Substitutions in a nanobody against a BON domain-containing protein

The starting design is a 124-residue nanobody (VHH) that sits against the strands and neighbouring loops of a BON domain-containing protein from Rhodobacterales. All structures and binding outcomes here are computational estimates, and none has been measured.

Target sequence, possibly one domain of the protein: MTKSRWHIARDGDTLTLSRLARARFDVSASTELPDGGRLAVAQQVRQDMWRALQTLRGFAPVVTVCRQGGVLHVTAGGQVDGPVAKAHVQAAIQGVLDDPTRRARWLRHANRGRAAA

Starting nanobody, numbered sequentially rather than by an antibody scheme: QVQLQESGGGLVQAGGSLKLSCTASGLTSDANSLGWFRQIARKKREFVASIFNNSPYPNYLDSVKGRFIISRDDAKNTLYLQMNSLKPEDTAVYYCAAREIYVSGSGPRLTDYWGQGTQVTVSS

In silico complex, binder last:
Amino acid sequence: MTKSRWHIARDGDTLTLSRLARARFDVSASTELPDGGRLAVAQQVRQDMWRALQTLRGFAPVVTVCRQGGVLHVTAGGQVDGPVAKAHVQAAIQGVLDDPTRRARWLRHANRGRAAA
Amino acid sequence: QVQLQESGGGLVQAGGSLKLSCTASGLTSDANSLGWFRQIARKKREFVASIFNNSPYPNYLDSVKGRFIISRDDAKNTLYLQMNSLKPEDTAVYYCAAREIYVSGSGPRLTDYWGQGTQVTVSS
């Protein structure tokens, strides 16, 4: 039995990757990316967000990727236990989403073997 | 009620430029994406460009990168598309689009709005 199970749900154009079976956003930030593989984007964003927030107690990550109009809308965040400085946490998540080096890596990974046009 | 109104379309010779404008009223969400789509006759509507909030990362269709520049002026509620080095294959009806995003505990909800379109015709 693995201890690192992640839940993946697909509902139409939206893919949800979550630590807990029931995904909840107590904190969140959003960005948009060029079209690409939704799961690959979600996994890359989750990894970078989790690393950036590893000192946040009781954090259960959630990433949603919604494909519409040739663009991916990405919402990253998740559930937190107890009171948090919400604005501070959301700014940290936004910093991950806006980092140009991370964004370039996500797009390269998401576009392996795919047409992104 | 969200309303989008395009302007600036017209006829231009190949190599020329046009600047499209879209005034957006009634946006209520602090999280929104504004963009341009186009429909070439007898083809599906295709994505051209978009910009999410104040992001420094606009998105472009590959075939327009380096020629088209999207920008938004939130104080004027106006979206722009500067189209340079126009080609006959850029001939299309150009639509302004808005997406409002609301995030609740259960996740994001997205609502899309469309303008009526403005014709751009590029002659050879």

The nanobody's CDR3 lies across target strand residues T64, C66, Q68, H73 and T75 and reaches the target loop at F25. CDR1 hydrogen-bonds to target E32, while CDR2 covers target S30 to E32 and extends to a helix. Framework residues F37 and F47 rest against the target's G69 turn. Each variant alters the nanobody and is compared with the incumbent, the best design so far.

S33R+S50A changes CDR1's S33, which hydrogen-bonds to target E32, and CDR2's S50, which grazes target E32 and V71. Predicted affinity is far lower, and the starting design stays. No reliable pose emerges. Arginine could in principle pair with the glutamate but may be too long here, though either substitution could be responsible.

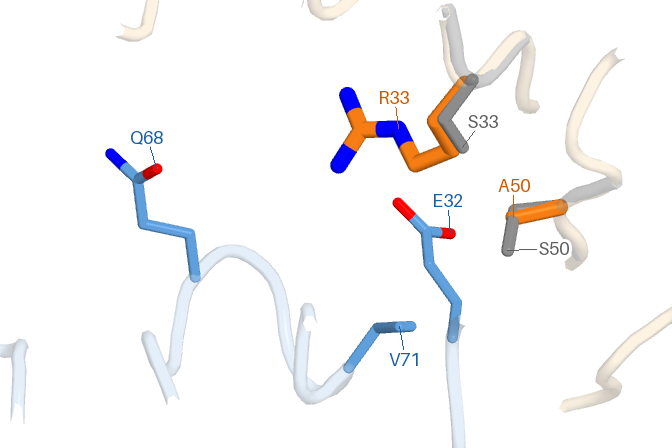
S33R+S50A laid onto the earlier pose near target E32, Q68 and V71, with old side chains gray, new ones orange and target residues blue. Throughout, dashed lines are the polar contacts of just the one model drawn; the text follows the consensus of the predictions, so the two can differ.

D112N replaces a CDR3 aspartate that only brushes target Q68. The variant comes out ahead in the prediction and becomes the incumbent. N112 hydrogen-bonds to Q68, probably helped by an amide that can donate hydrogen bonds as well as accept them.

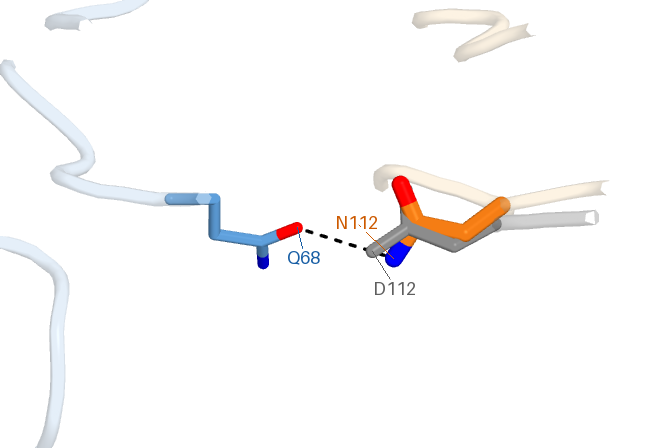
D112N beside target Q68.

In I101P+P108H, both sites are in CDR3: I101 rests on target H73, and P108 on target T64 and T75. The pair is predicted to bind more weakly and is dropped. H108 touches target F25 and T75 and makes a backbone hydrogen bond to target T14, while nanobody R109 gains a salt bridge with target D11. However, P101 hardly reaches H73, and the nanobody's R99 and V103 lose packing. Moving a proline may reshape the loop at a cost the new bonds cannot repay.

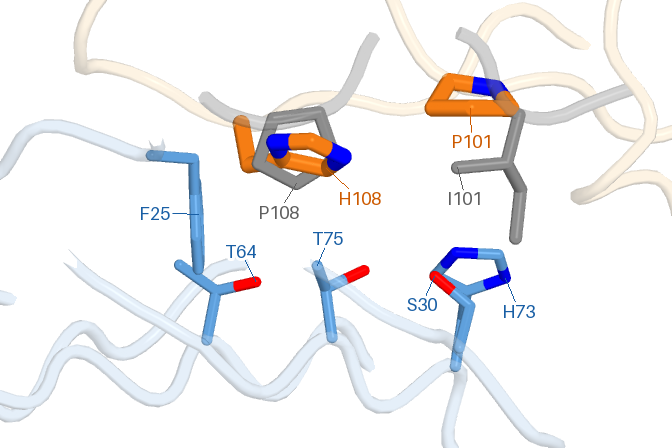
I101P+P108H with target F25, S30, T64, H73 and T75.

Y57G removes a CDR2 tyrosine that lies against target helix residues D98, P100 and R103 and hydrogen-bonds to the D98 backbone. The substitution is predicted to be tolerated, with about the same affinity, and the incumbent stays. G57 makes no lasting contact, but neighbouring P56 settles against D98. Either that compensates or the helix contact contributes little.

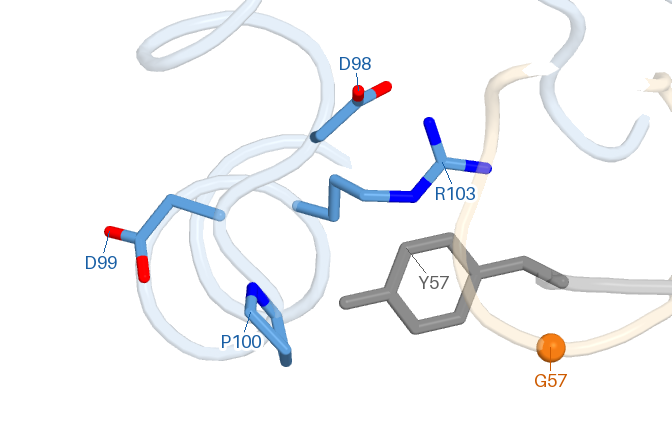
Y57G near target D98, P100 and R103.

Y57H+G105S changes the same tyrosine along with CDR3's G105, whose backbone hydrogen-bonds to that of target F25. Predicted affinity is essentially unchanged, so neither substitution is kept. H57 retains the bond to target D98 and the packing on P100 and R103, and S105 retains the F25 bond. Nanobody R99 loses a hydrogen bond to the target Q68 backbone. Both replacements appear able to do much of the old residues' work.

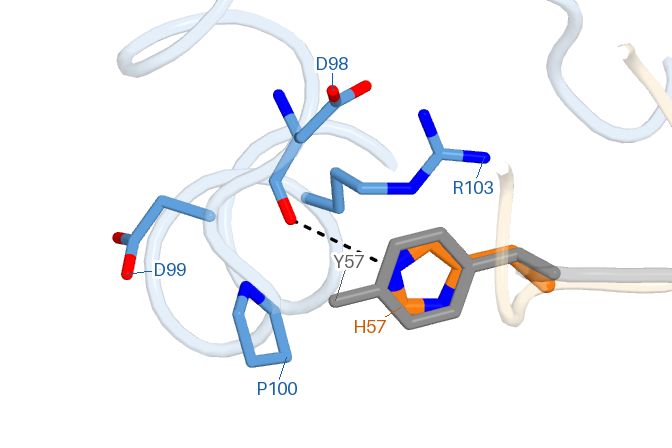
Y57H near target D98, P100 and R103.

G105S+T111K combines the serine at the F25 backbone contact with a change to CDR3's T111, which has no persistent target contact. This pair is predicted to be advantageous, and both substitutions join D112N in the incumbent. The F25 bond remains and K111 makes no lasting contact either, so the contacts do not explain the gain. Serine might steady the loop, since it allows fewer backbone shapes than glycine.

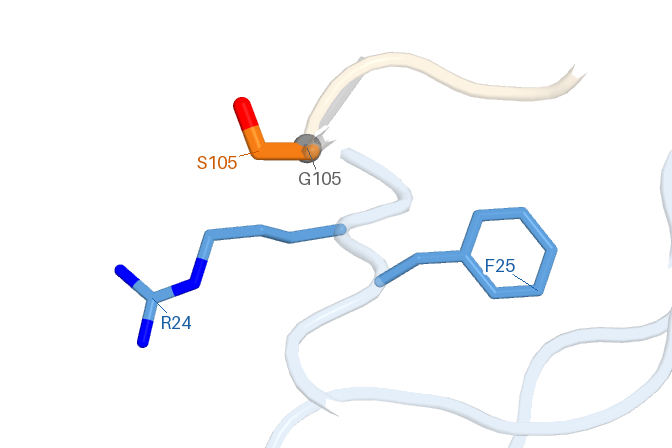
G105S beside target R24 and F25.

S50H+L110N alters S50, which now hydrogen-bonds to target E32, and CDR3's L110, which leans on target C66 and H73. The variant falls far behind in the prediction and is discarded. It has no dependable pose. Histidine may crowd the space by E32, and asparagine is a polar substitute for a hydrophobic contact, but these effects cannot be separated.

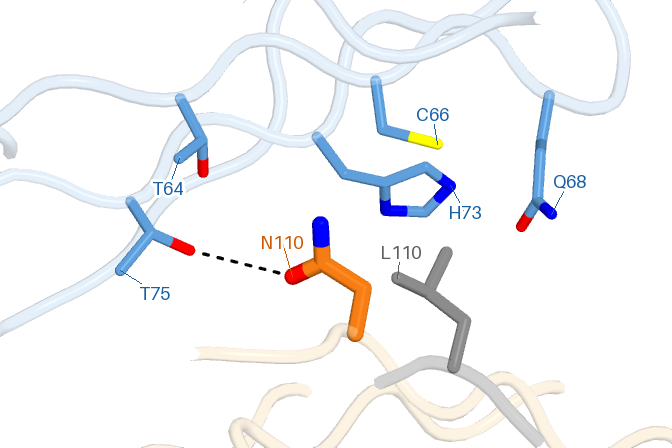
L110N among target T64, C66, Q68, H73 and T75.

R99L+P108F replaces CDR3's R99, which packs against target Q68 and H73 and hydrogen-bonds to H73 and the Q68 backbone, along with the proline on target T64 and T75. The combination is predicted to be severely damaging and is not kept. Its placement on the target is uncertain. Leucine cannot make arginine's side-chain hydrogen bonds, and phenylalanine lacks proline's backbone constraint, so either could matter.

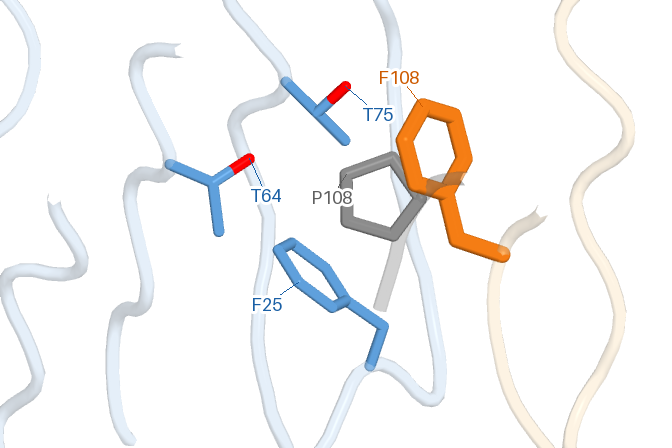
P108F laid onto the earlier pose, near target F25, T64 and T75.

S50Y changes only the serine bonded to target E32. Predicted affinity drops sharply, leaving the incumbent in place. The model finds no convincing pose. Tyrosine still offers a hydroxyl, so its bulk is the likelier problem, as may also be true of histidine here.

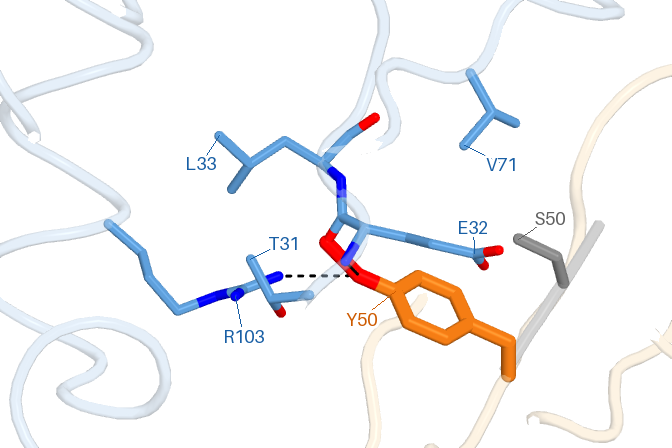
S50Y near target T31, E32, L33, V71 and R103.

R99L+P108R again changes the arginine at target Q68 and H73 and the proline at target T64 and T75. It is predicted to bind much more weakly and is set aside. R108 touches T75 and hydrogen-bonds to T64 and the H73 backbone, and nanobody F52 gains a backbone bond to target E32. Yet L99 keeps only its H73 packing, while the nanobody's I101 and L110 both leave H73. The added bonds apparently cannot make up for a poorly seated CDR3.

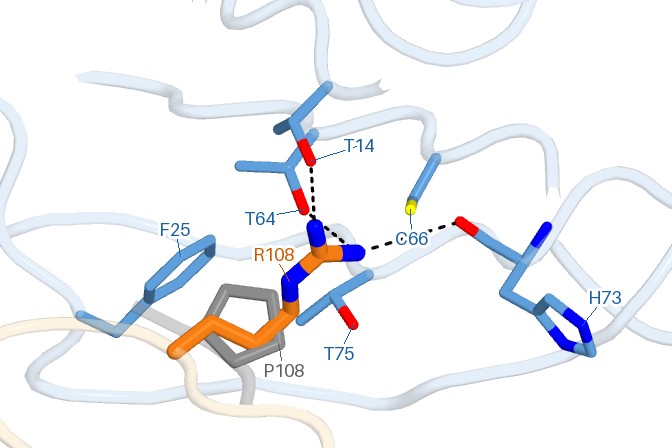
P108R with target T14, F25, T64, C66, H73 and T75.

S105G+N112D restores the starting residues at the backbone bond with target F25 and the hydrogen bond with target Q68. The prediction puts it far behind, and the incumbent holds. G105 still bonds to F25, but D112 scarcely touches Q68. Losing the Q68 bond probably accounts for part of the drop.

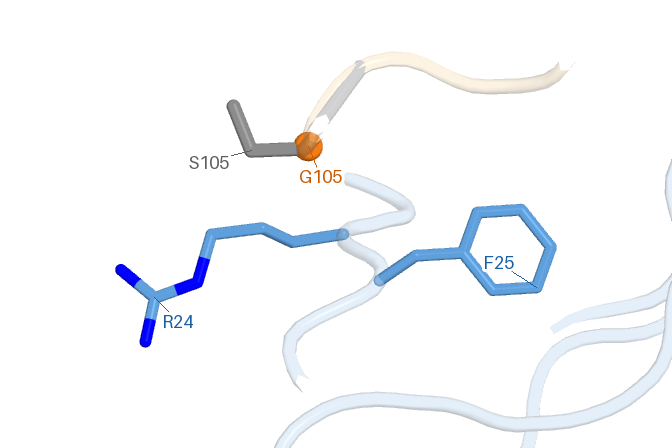
S105G beside target R24 and F25.

N112D alone changes the asparagine bonded to target Q68 while leaving S105 in place. Predicted affinity is lower, so N112 stays. The aspartate again only skims Q68, supporting the value of the amide. Because the double reversal fares worse, S105 probably helps too, at least alongside D112.

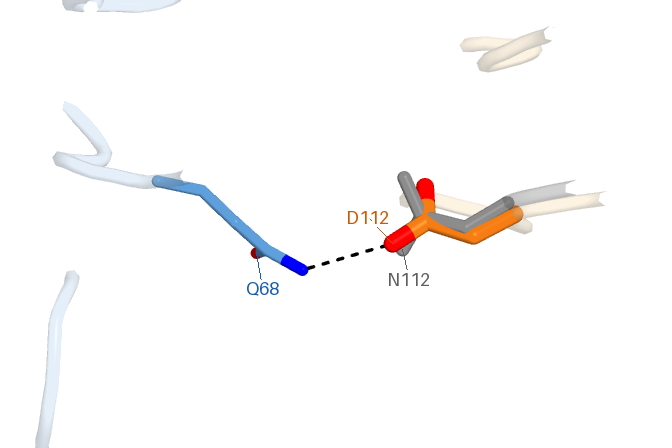
N112D beside target Q68.

S33G strips away the CDR1 side chain that hydrogen-bonds to target E32. The substitution is predicted to be highly damaging and is rejected. G33 hardly contacts E32, and nanobody N59 also loses its hydrogen bond to that glutamate. Nanobody R99 gains a salt bridge with E32, but this appears not to replace a small, well-placed hydroxyl.

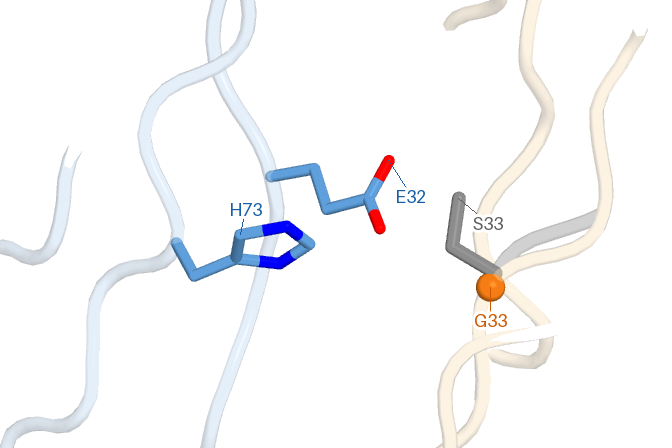
S33G near target E32 and H73.

Y57N+L110R changes the tyrosine now resting on target P100 and R103 and the leucine on target C66 and H73. The pair comes out behind in the prediction and is not carried forward. N57 has little contact with the helix. R110 keeps C66 and hydrogen-bonds to target T14, but gives up H73. Since even glycine is tolerated at 57, L110R is the likelier cause, although it is not tested alone.

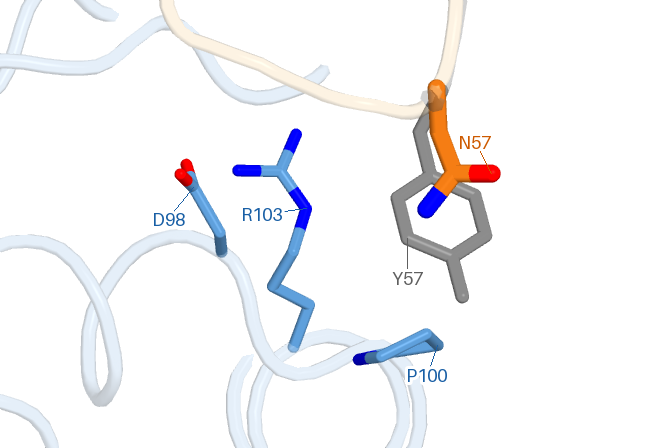
Y57N near target D98, P100 and R103.

P108G removes the ring that sits on target T64 and T75. Predicted affinity is much lower, and the proline stays. G108 merely grazes target F25, and nanobody I101 loses its packing on target H73. This suggests that proline both provides contact and shapes CDR3, consistent with the losses in variants carrying histidine, phenylalanine or arginine here.

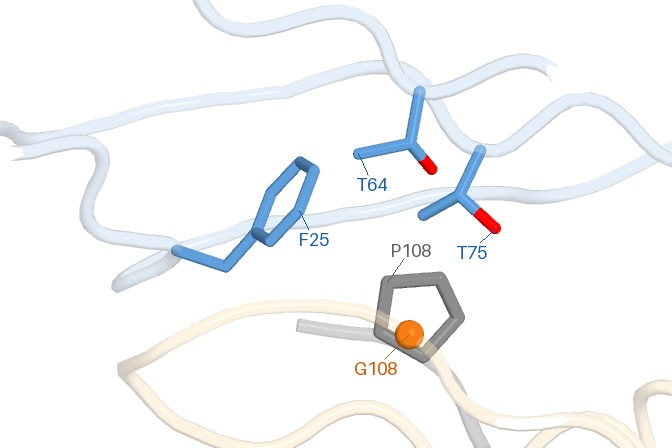
P108G near target F25, T64 and T75.

L110F enlarges the hydrophobic side chain on target C66 and H73. The variant is predicted to bind more tightly and becomes the incumbent. F110 keeps both contacts and adds target Q68. Nanobody F52 gains packing on H73 and R99 forms a salt bridge with target E32, while S50 and N59 lose their E32 hydrogen bonds and N59 leaves target P34. The aromatic ring probably covers this strand surface more fully than leucine.

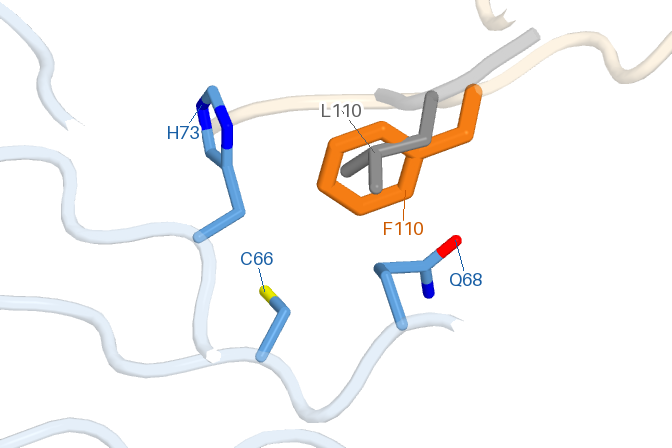
L110F with target C66, Q68 and H73.

The best design overall carries G105S+L110F+T111K+D112N, all in CDR3. Its predicted affinity is far higher than the starting design's, and its interface is modelled with confidence.

Final sequence: QVQLQESGGGLVQAGGSLKLSCTASGLTSDANSLGWFRQIARKKREFVASIFNNSPYPNYLDSVKGRFIISRDDAKNTLYLQMNSLKPEDTAVYYCAAREIYVSSSGPRFKNYWGQGTQVTVSS

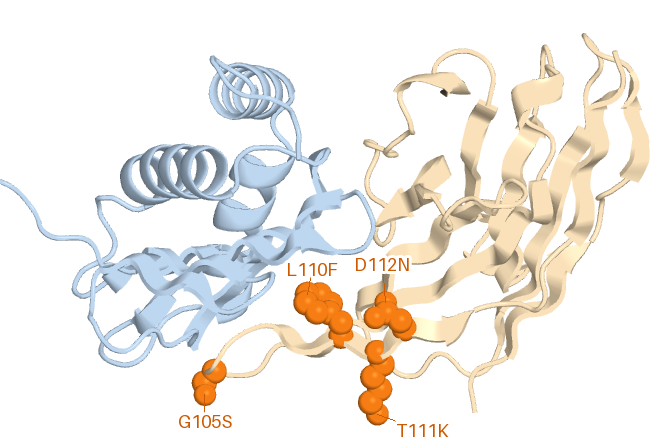
The final complex, with the target pale blue, the nanobody pale orange and side chains that differ from the start as orange spheres.

The predictions favor a binder that covers the target's strands around H73 with nonpolar side chains: phenylalanine at 110 over target C66, Q68 and H73, supported by I101 and F52, and proline at 108 on target T64 and T75. Framework F37 and F47, never varied, cover the target's G69 turn. Near target E32, the favored residues are serine at 33 and a small side chain at 50, where size may matter more than a hydrogen bond. R99 pairs with E32 in the final model, though it is never changed alone. Asparagine beats aspartate at 112, beside target Q68. Serine seems preferable at 105, whose backbone meets target F25, while K111's contribution is unresolved and position 57 is permissive.

The predictions argue against bulk at 50, removing the hydroxyl at 33, replacing P108 and, less certainly, polar residues at 110. New hydrogen bonds or salt bridges are not expected to help when they come at the expense of packing around target H73.